The binder covered a mostly helical face of an acylphosphatase from the Bacteroidota/Chlorobiota group. Two helices there presented aromatic and aliphatic side chains bordered by acids and amides, and the adjoining loops added exposed backbone and a pair of prolines. The binder, a 94-residue minibinder, lay against this surface mainly through its strands.

Target sequence: MKKNNMMREWVTRHIIVRGRVQGVGFRVFVRDVAVAFDIRGWVKNNPDGSLELVAHGIKENFQSFVEQIEIGPPSSRVDQVEVQTSEIDTSDSMFRIIA

Starting binder sequence: MDPKKKIKKNVVIHNSKGDSSLIPFKEGMTLEEALKLALKIIEEDDGVKVDLKSVKQTGLGKLVARVTFTAIDLKTGEEITYLVLFIVSPDNNN

All structures and outcomes described here were computed, not measured. Each candidate carried substitutions in the template, meaning the best binder design up to that point.

The first candidate was Ser21→Asn + Arg66→Gln. Ser21 only grazed target Asp32, whereas Arg66 lay against target Ile71 and hydrogen-bonded to Gln68 and the Gly72 backbone. When the pair entered the template, predicted binding declined sharply. No reliable bound arrangement emerged. Glutamine is shorter than arginine and may have failed to span the same partners, but the two substitutions were not separated.

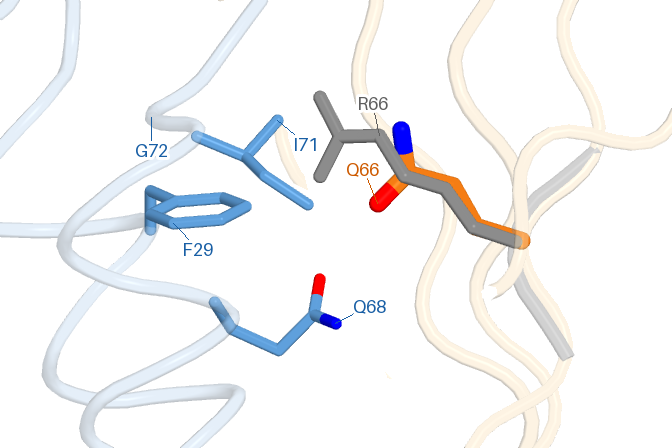
Arg66→Gln near target Phe29, Gln68, Ile71 and Gly72, with the old side chain gray, the new one orange and target residues blue. These views use one predicted model apiece and draw its polar contacts as dashes; a bond that most other predictions lack is treated as absent in the text.

Val64→Phe altered a strand residue that rested on target Phe37. The verdict was improved predicted binding, and this candidate became the template. The ring kept Phe37 and also reached target Ser64, Glu67 and Gln68, probably covering helical surface that valine was too small to span. Binder Leu85 exchanged target Phe29 for Val33 and Phe37, and binder Arg66 gave up its bond to target Gly72.

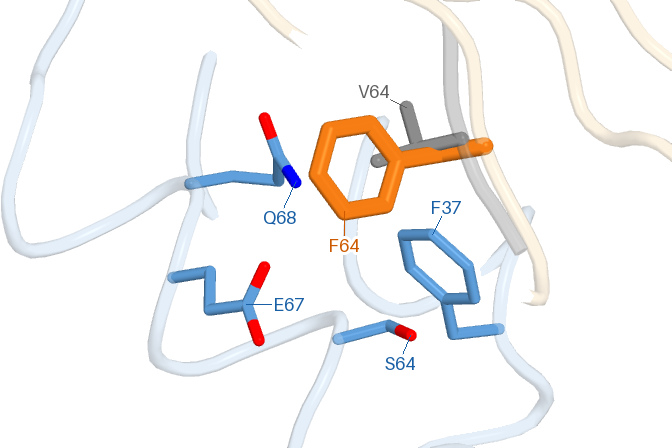
Val64→Phe with target Phe37, Ser64, Glu67 and Gln68.

In Val12→His + Gly18→Trp, the valine had sat against target Asp32 and Val33, and the glycine had skimmed target Val24, Gly25 and Val28. The variant was predicted to lose much of its affinity. It could not be placed on the target with confidence. Either a polar ring in valine's place or a bulky indole where there had been no side chain could have crowded the interface.

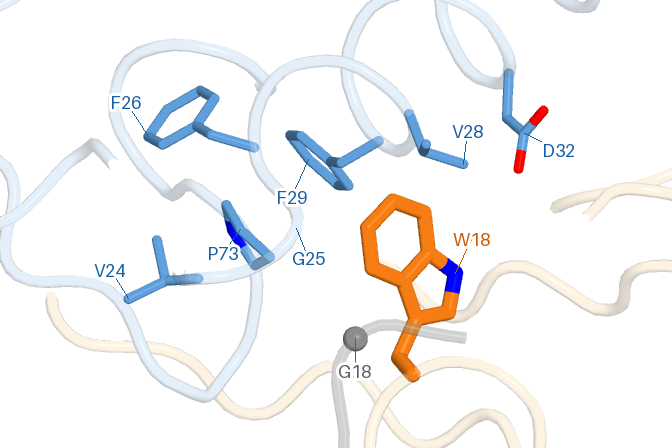
Gly18→Trp with target residues including Val24, Gly25, Val28 and Phe29.

Leu63→Tyr + Phe64→Tyr changed a loop leucine touching target Glu60 and Asn61, along with the ring lying across target Phe37, Ser64, Glu67 and Gln68. The prediction was no real gain and no real loss, so the template stayed. Tyr63 hydrogen-bonded to target Glu60 but left Asn61, while Tyr64 kept most of the ring's packing and hydrogen-bonded to target Glu67. The binder's Ser21 backbone also bonded to target Asp32. The new bonds may only have repaid the cost of displacing water from these acids.

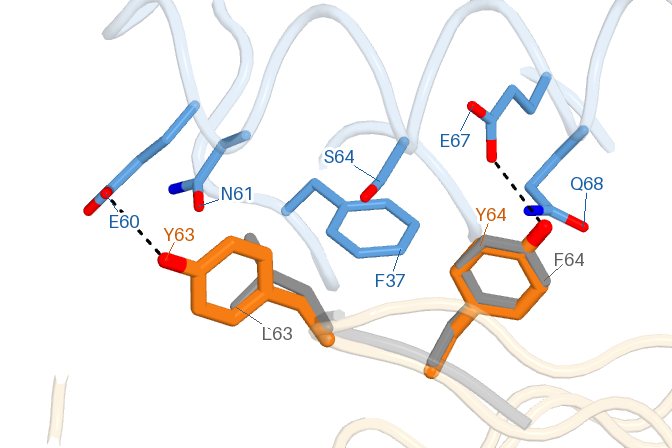
Leu63→Tyr + Phe64→Tyr with target Phe37, Glu60, Asn61, Ser64, Glu67 and Gln68.

Next came His14→Val + Ile87→Trp. His14 hydrogen-bonded to the target's Gly25 backbone and nestled among Gly25, Phe29, Pro73 and Pro74, while Ile87 met target Ala36 and Phe37. Together they brought a decline in modelled binding. Val14 reached only Phe29 and Pro74, Trp87 found no new partners, and binder Lys9 lost its hold on target Ala36, although bonds to target Asp32 and Gly72 appeared elsewhere. Losing histidine's fit against the loops is a plausible cause, but the tryptophan may have contributed.

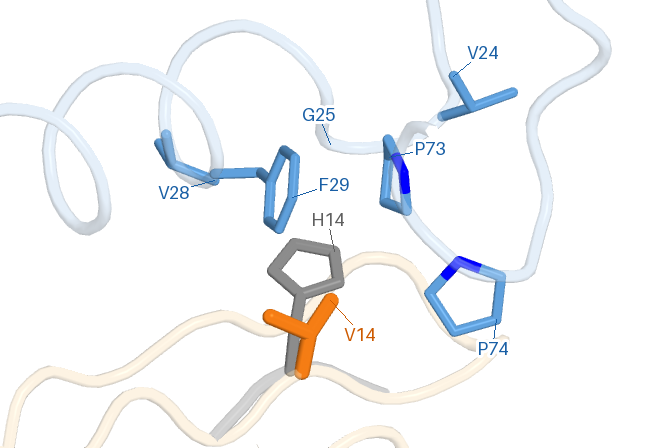
His14→Val with target Val24, Gly25, Val28, Phe29, Pro73 and Pro74.

Arg66→Tyr replaced the side chain that bonded to target Gln68 and leaned on Ile71. With this substitution in the template, computed binding fell steeply. The complex had no dependable geometry. A rigid ring probably could not reproduce arginine's flexible reach and hydrogen-bonding tip, a reading also consistent with the earlier glutamine candidate.

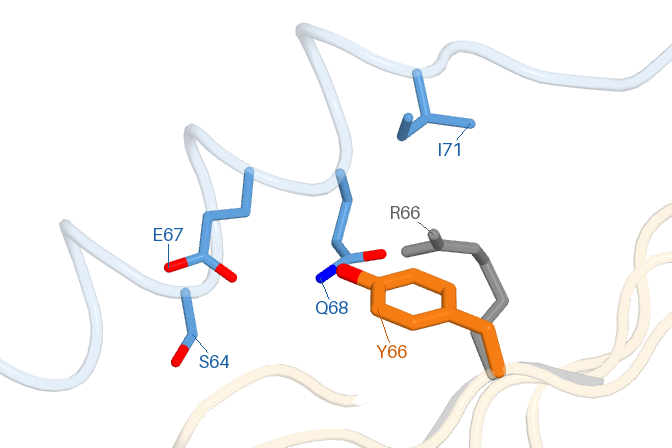
Arg66→Tyr laid onto the template's pose, beside target Ser64, Glu67, Gln68 and Ile71.

Asn15→Lys concerned a strand residue in only glancing contact with target Pro74. The verdict was greatly reduced predicted binding. Lys15 found no lasting partner, and the backbone of neighbouring Ser16 lost its hydrogen bond to target Ser75. Binder Lys9 and Leu63 lost packing against target Ala36 and Asn61, respectively, though binder Arg66 regained its bond to target Gly72. Asparagine may have mattered by shaping the end of its strand so that Ser16 faced the target loop.

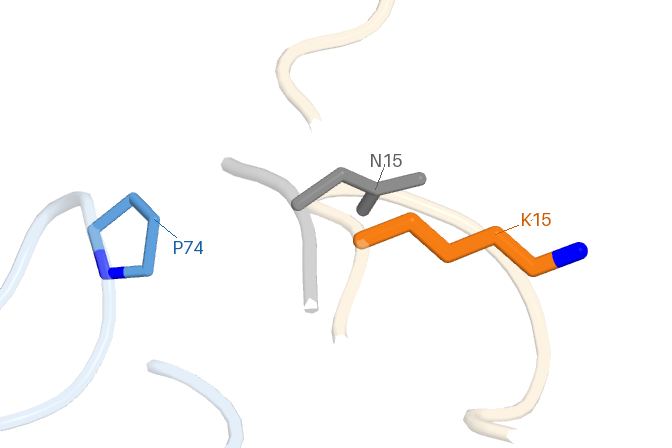
Asn15→Lys with target Pro74.

Leu63→Ala + Leu83→Pro replaced a loop contact with target Glu60 and Asn61 and a strand contact with target Pro74. This variant was expected to lose a great deal of affinity. No trustworthy placement was found. Proline lacks the amide hydrogen used in strand pairing and may have distorted the sheet, although the packing removed by alanine could also have counted.

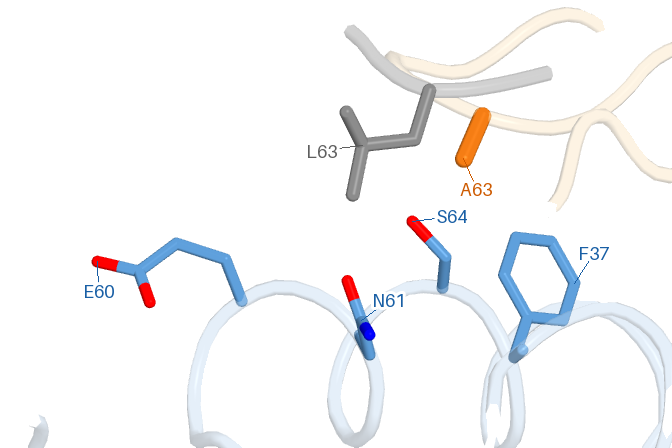
Leu63→Ala laid onto the template's pose, beside target Phe37, Glu60, Asn61 and Ser64.

Leu22→Phe enlarged a strand residue that lay against target Val35. It was one to drop, predicted to bind far worse. The ring made no consistent contact, and packing was lost between binder Lys9 and target Ala36, binder Val12 and target Asp32, and binder His14 and target Pro73. The broad ring apparently did not fit leucine's place and disturbed the seating of the neighbouring strand.

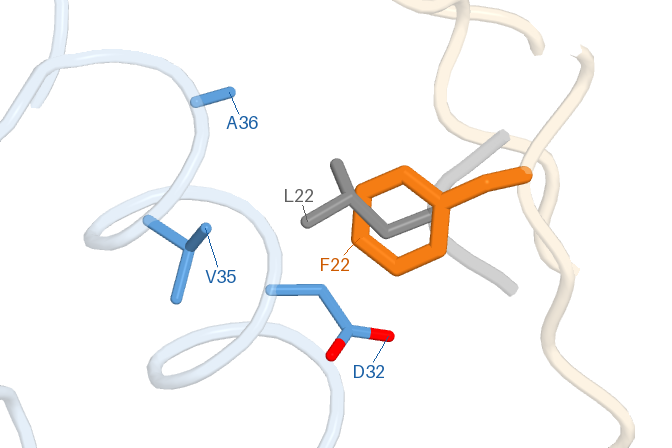
Leu22→Phe with target Asp32, Val35 and Ala36.

Gly28→Glu + Ile72→Thr changed a loop position and a strand position, neither in regular contact with the target. The result was an improvement in predicted binding, and both were carried forward. The new side chains also stayed off the target. Elsewhere, binder Asn10 met target Ala36, and binder Leu22 and the Ser21 backbone engaged target Asp32, while binder Lys9 lost target Ala36 and its salt bridge to Asp38. An indirect adjustment of the fold is possible, but the contacts neither explain the gain nor assign it to one substitution.

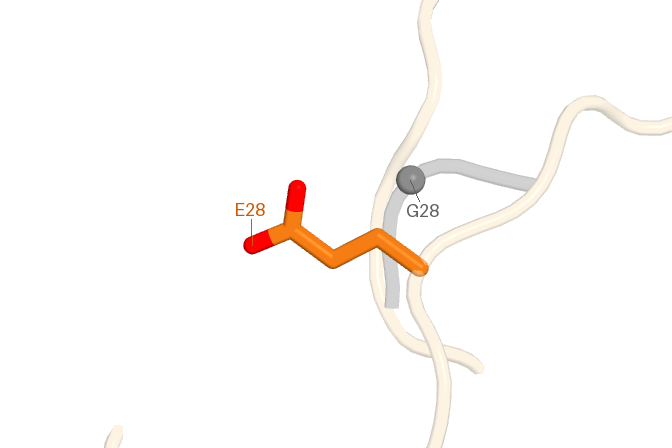
Gly28→Glu, with no target residue near enough to draw.

Leu22→Val shortened the side chain that now touched both Asp32 and Val35 of the target. Once it was placed in the template, modelled binding dropped heavily. Valine kept both partners, yet binder Val12 lost target Val33, binder His14 lost target Pro74, and binder Ser16 lost its bond to target Ser75. Taken with the phenylalanine result, this suggests that leucine's particular size and shape helped set how the sheet rested on the helix.

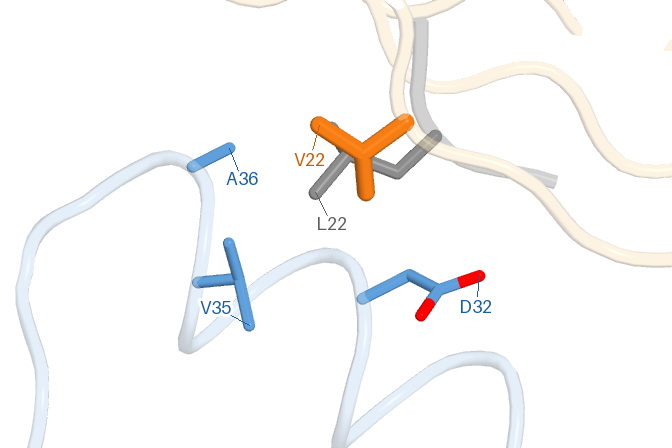
Leu22→Val with target Asp32, Val35 and Ala36.

In Asn15→Gly + Ser20→Phe, the asparagine had brushed target Pro74, and the serine had touched target Val28 while hydrogen-bonding to Asp32. The verdict was much weaker predicted binding. The binder shifted on the target, neither new residue held a contact, and binder Ser21 and Leu22 came away from the helix. Phenylalanine could not supply serine's hydrogen bond and may have been too large, while glycine may have loosened a position already sensitive to lysine.

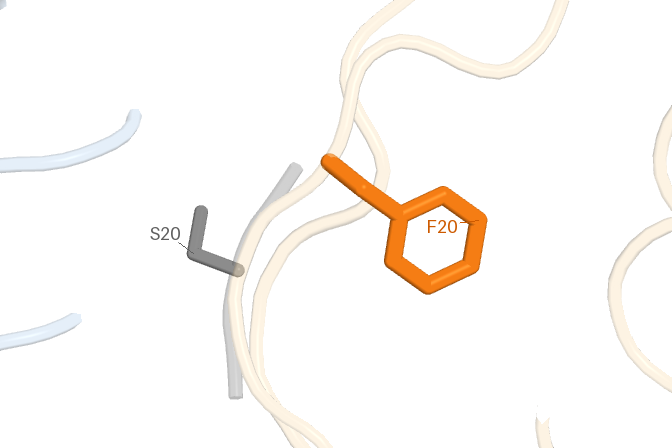
Ser20→Phe, with the old binder laid onto the new pose and no target residue near enough to draw.

Lys53→Ser removed a charge from a loop with no persistent target contact. The variant was predicted to keep roughly the template's affinity and was not adopted. Serine likewise made no contact, and only the packing of binder Leu85 on target Phe29, which came and went between designs, was lost. The position probably contributed little to the interface.

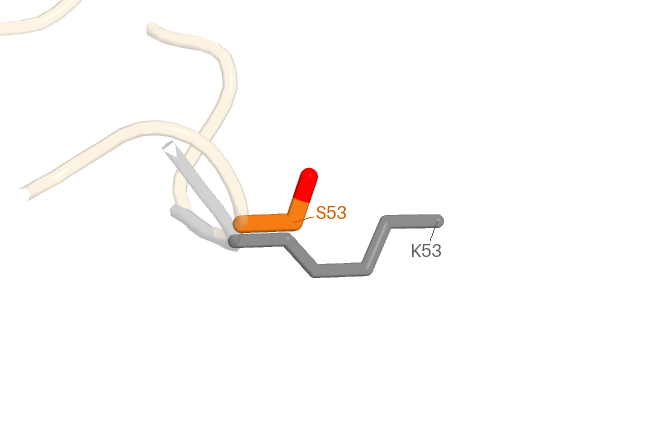
Lys53→Ser, with no target residue within drawing range.

Arg66→Tyr was then applied to the template containing Glu28 and Thr72, where arginine still engaged target Gln68 and Ile71. It was a candidate to discard, with far poorer computed binding. As before, no credible complex formed, suggesting that the intervening substitutions had not eased the dependence on arginine.

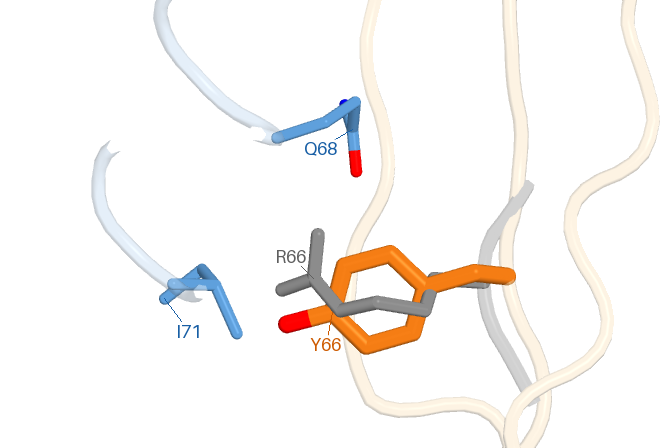
Arg66→Tyr laid onto the template's pose, beside target Gln68 and Ile71.

Arg66→Tyr + Thr81→Phe combined that change at target Gln68 and Ile71 with replacement of a threonine resting on target Pro74. What followed was a large decline in predicted binding. The binder's position was again uncertain. Aromatic rings can stack well on proline, but Phe81 provided no rescue. Because Tyr66 alone had a similar outcome, little could be inferred about position 81.

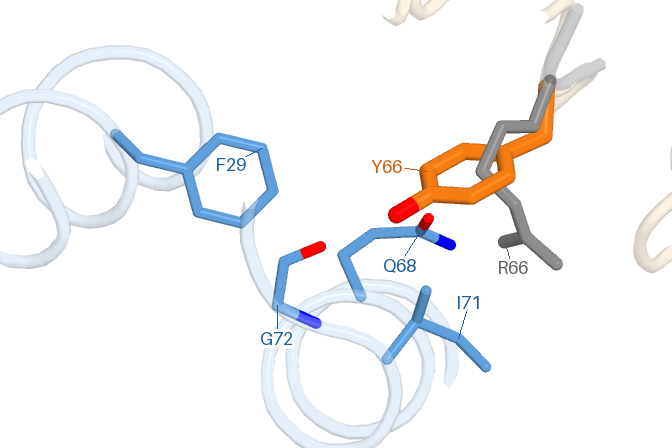
Arg66→Tyr laid onto the template's pose, beside target Phe29, Gln68, Ile71 and Gly72.

Lys4→Asn + Gly61→Ser altered a loop residue near the amino terminus and a strand glycine, both without stable target contacts. When they were introduced, predicted binding improved, and the candidate became the template. Asn4 stayed clear of the target, and Ser61 just reached target Ser64. Binder Phe64 renewed its packing on target Phe37, while binder Asn10 and Leu85 lost target Ala36 and Phe29, respectively. Serine may have steadied the segment leading to Phe64, though neither substitution was tested alone.

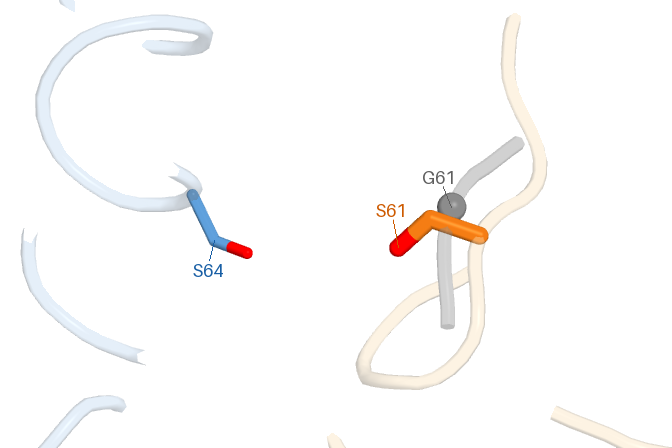
Gly61→Ser with target Ser64.

That candidate was the best overall. It carried Lys4→Asn + Gly28→Glu + Gly61→Ser + Val64→Phe + Ile72→Thr, had a confidently modelled interface, and was predicted to bind far better than the starting design.

Final binder sequence: MDPNKKIKKNVVIHNSKGDSSLIPFKEEMTLEEALKLALKIIEEDDGVKVDLKSVKQTGLSKLFARVTFTATDLKTGEEITYLVLFIVSPDNNN

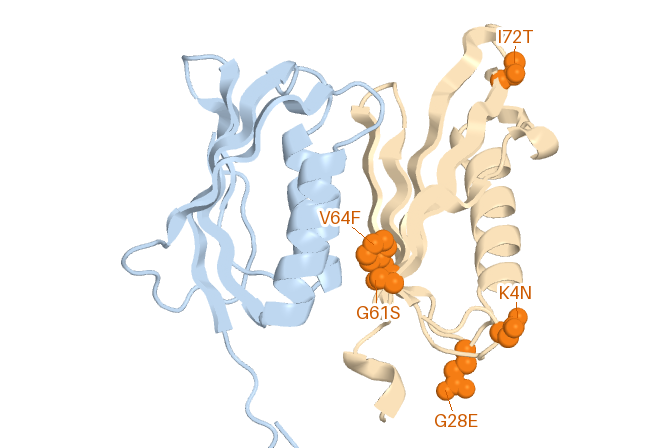
The final complex, with the target pale blue, the binder pale orange and side chains that differ from the start as orange spheres.

Against this target, the predictions favored a sheet with a hydrophobic centre and well-placed polar groups around it. An aromatic ring at binder position 64, spanning target Phe37 and the helix bearing Ser64 and Gln68, was the only gain traced to a single substitution. Phenylalanine sufficed, as tyrosines at 63 and 64 together added nothing. Aliphatic Val12, Leu85 and Ile87 covered target Val33, Ala36 and Phe37, and position 22 preferred leucine to both phenylalanine and valine.

Around that centre, the favored design kept Arg66 for target Gln68 and Ile71, His14 for target Gly25 and the prolines, and a small Ser20 that joined the Ser21 backbone in bonding to target Asp32. Binder Asn15 was retained beside the Ser16 backbone bond to target Ser75, binder Thr81 and Leu83 covered target Pro74, and binder Lys62 and Leu63 met target Glu60 through a salt bridge and packing. The predictions argued against tyrosine at 66, lysine at 15 and resizing Leu22. On the less certain evidence of paired substitutions, they also discouraged bulky rings at 12, 18 and 20, shorter side chains at 14 and 66, and proline within the strand at 83.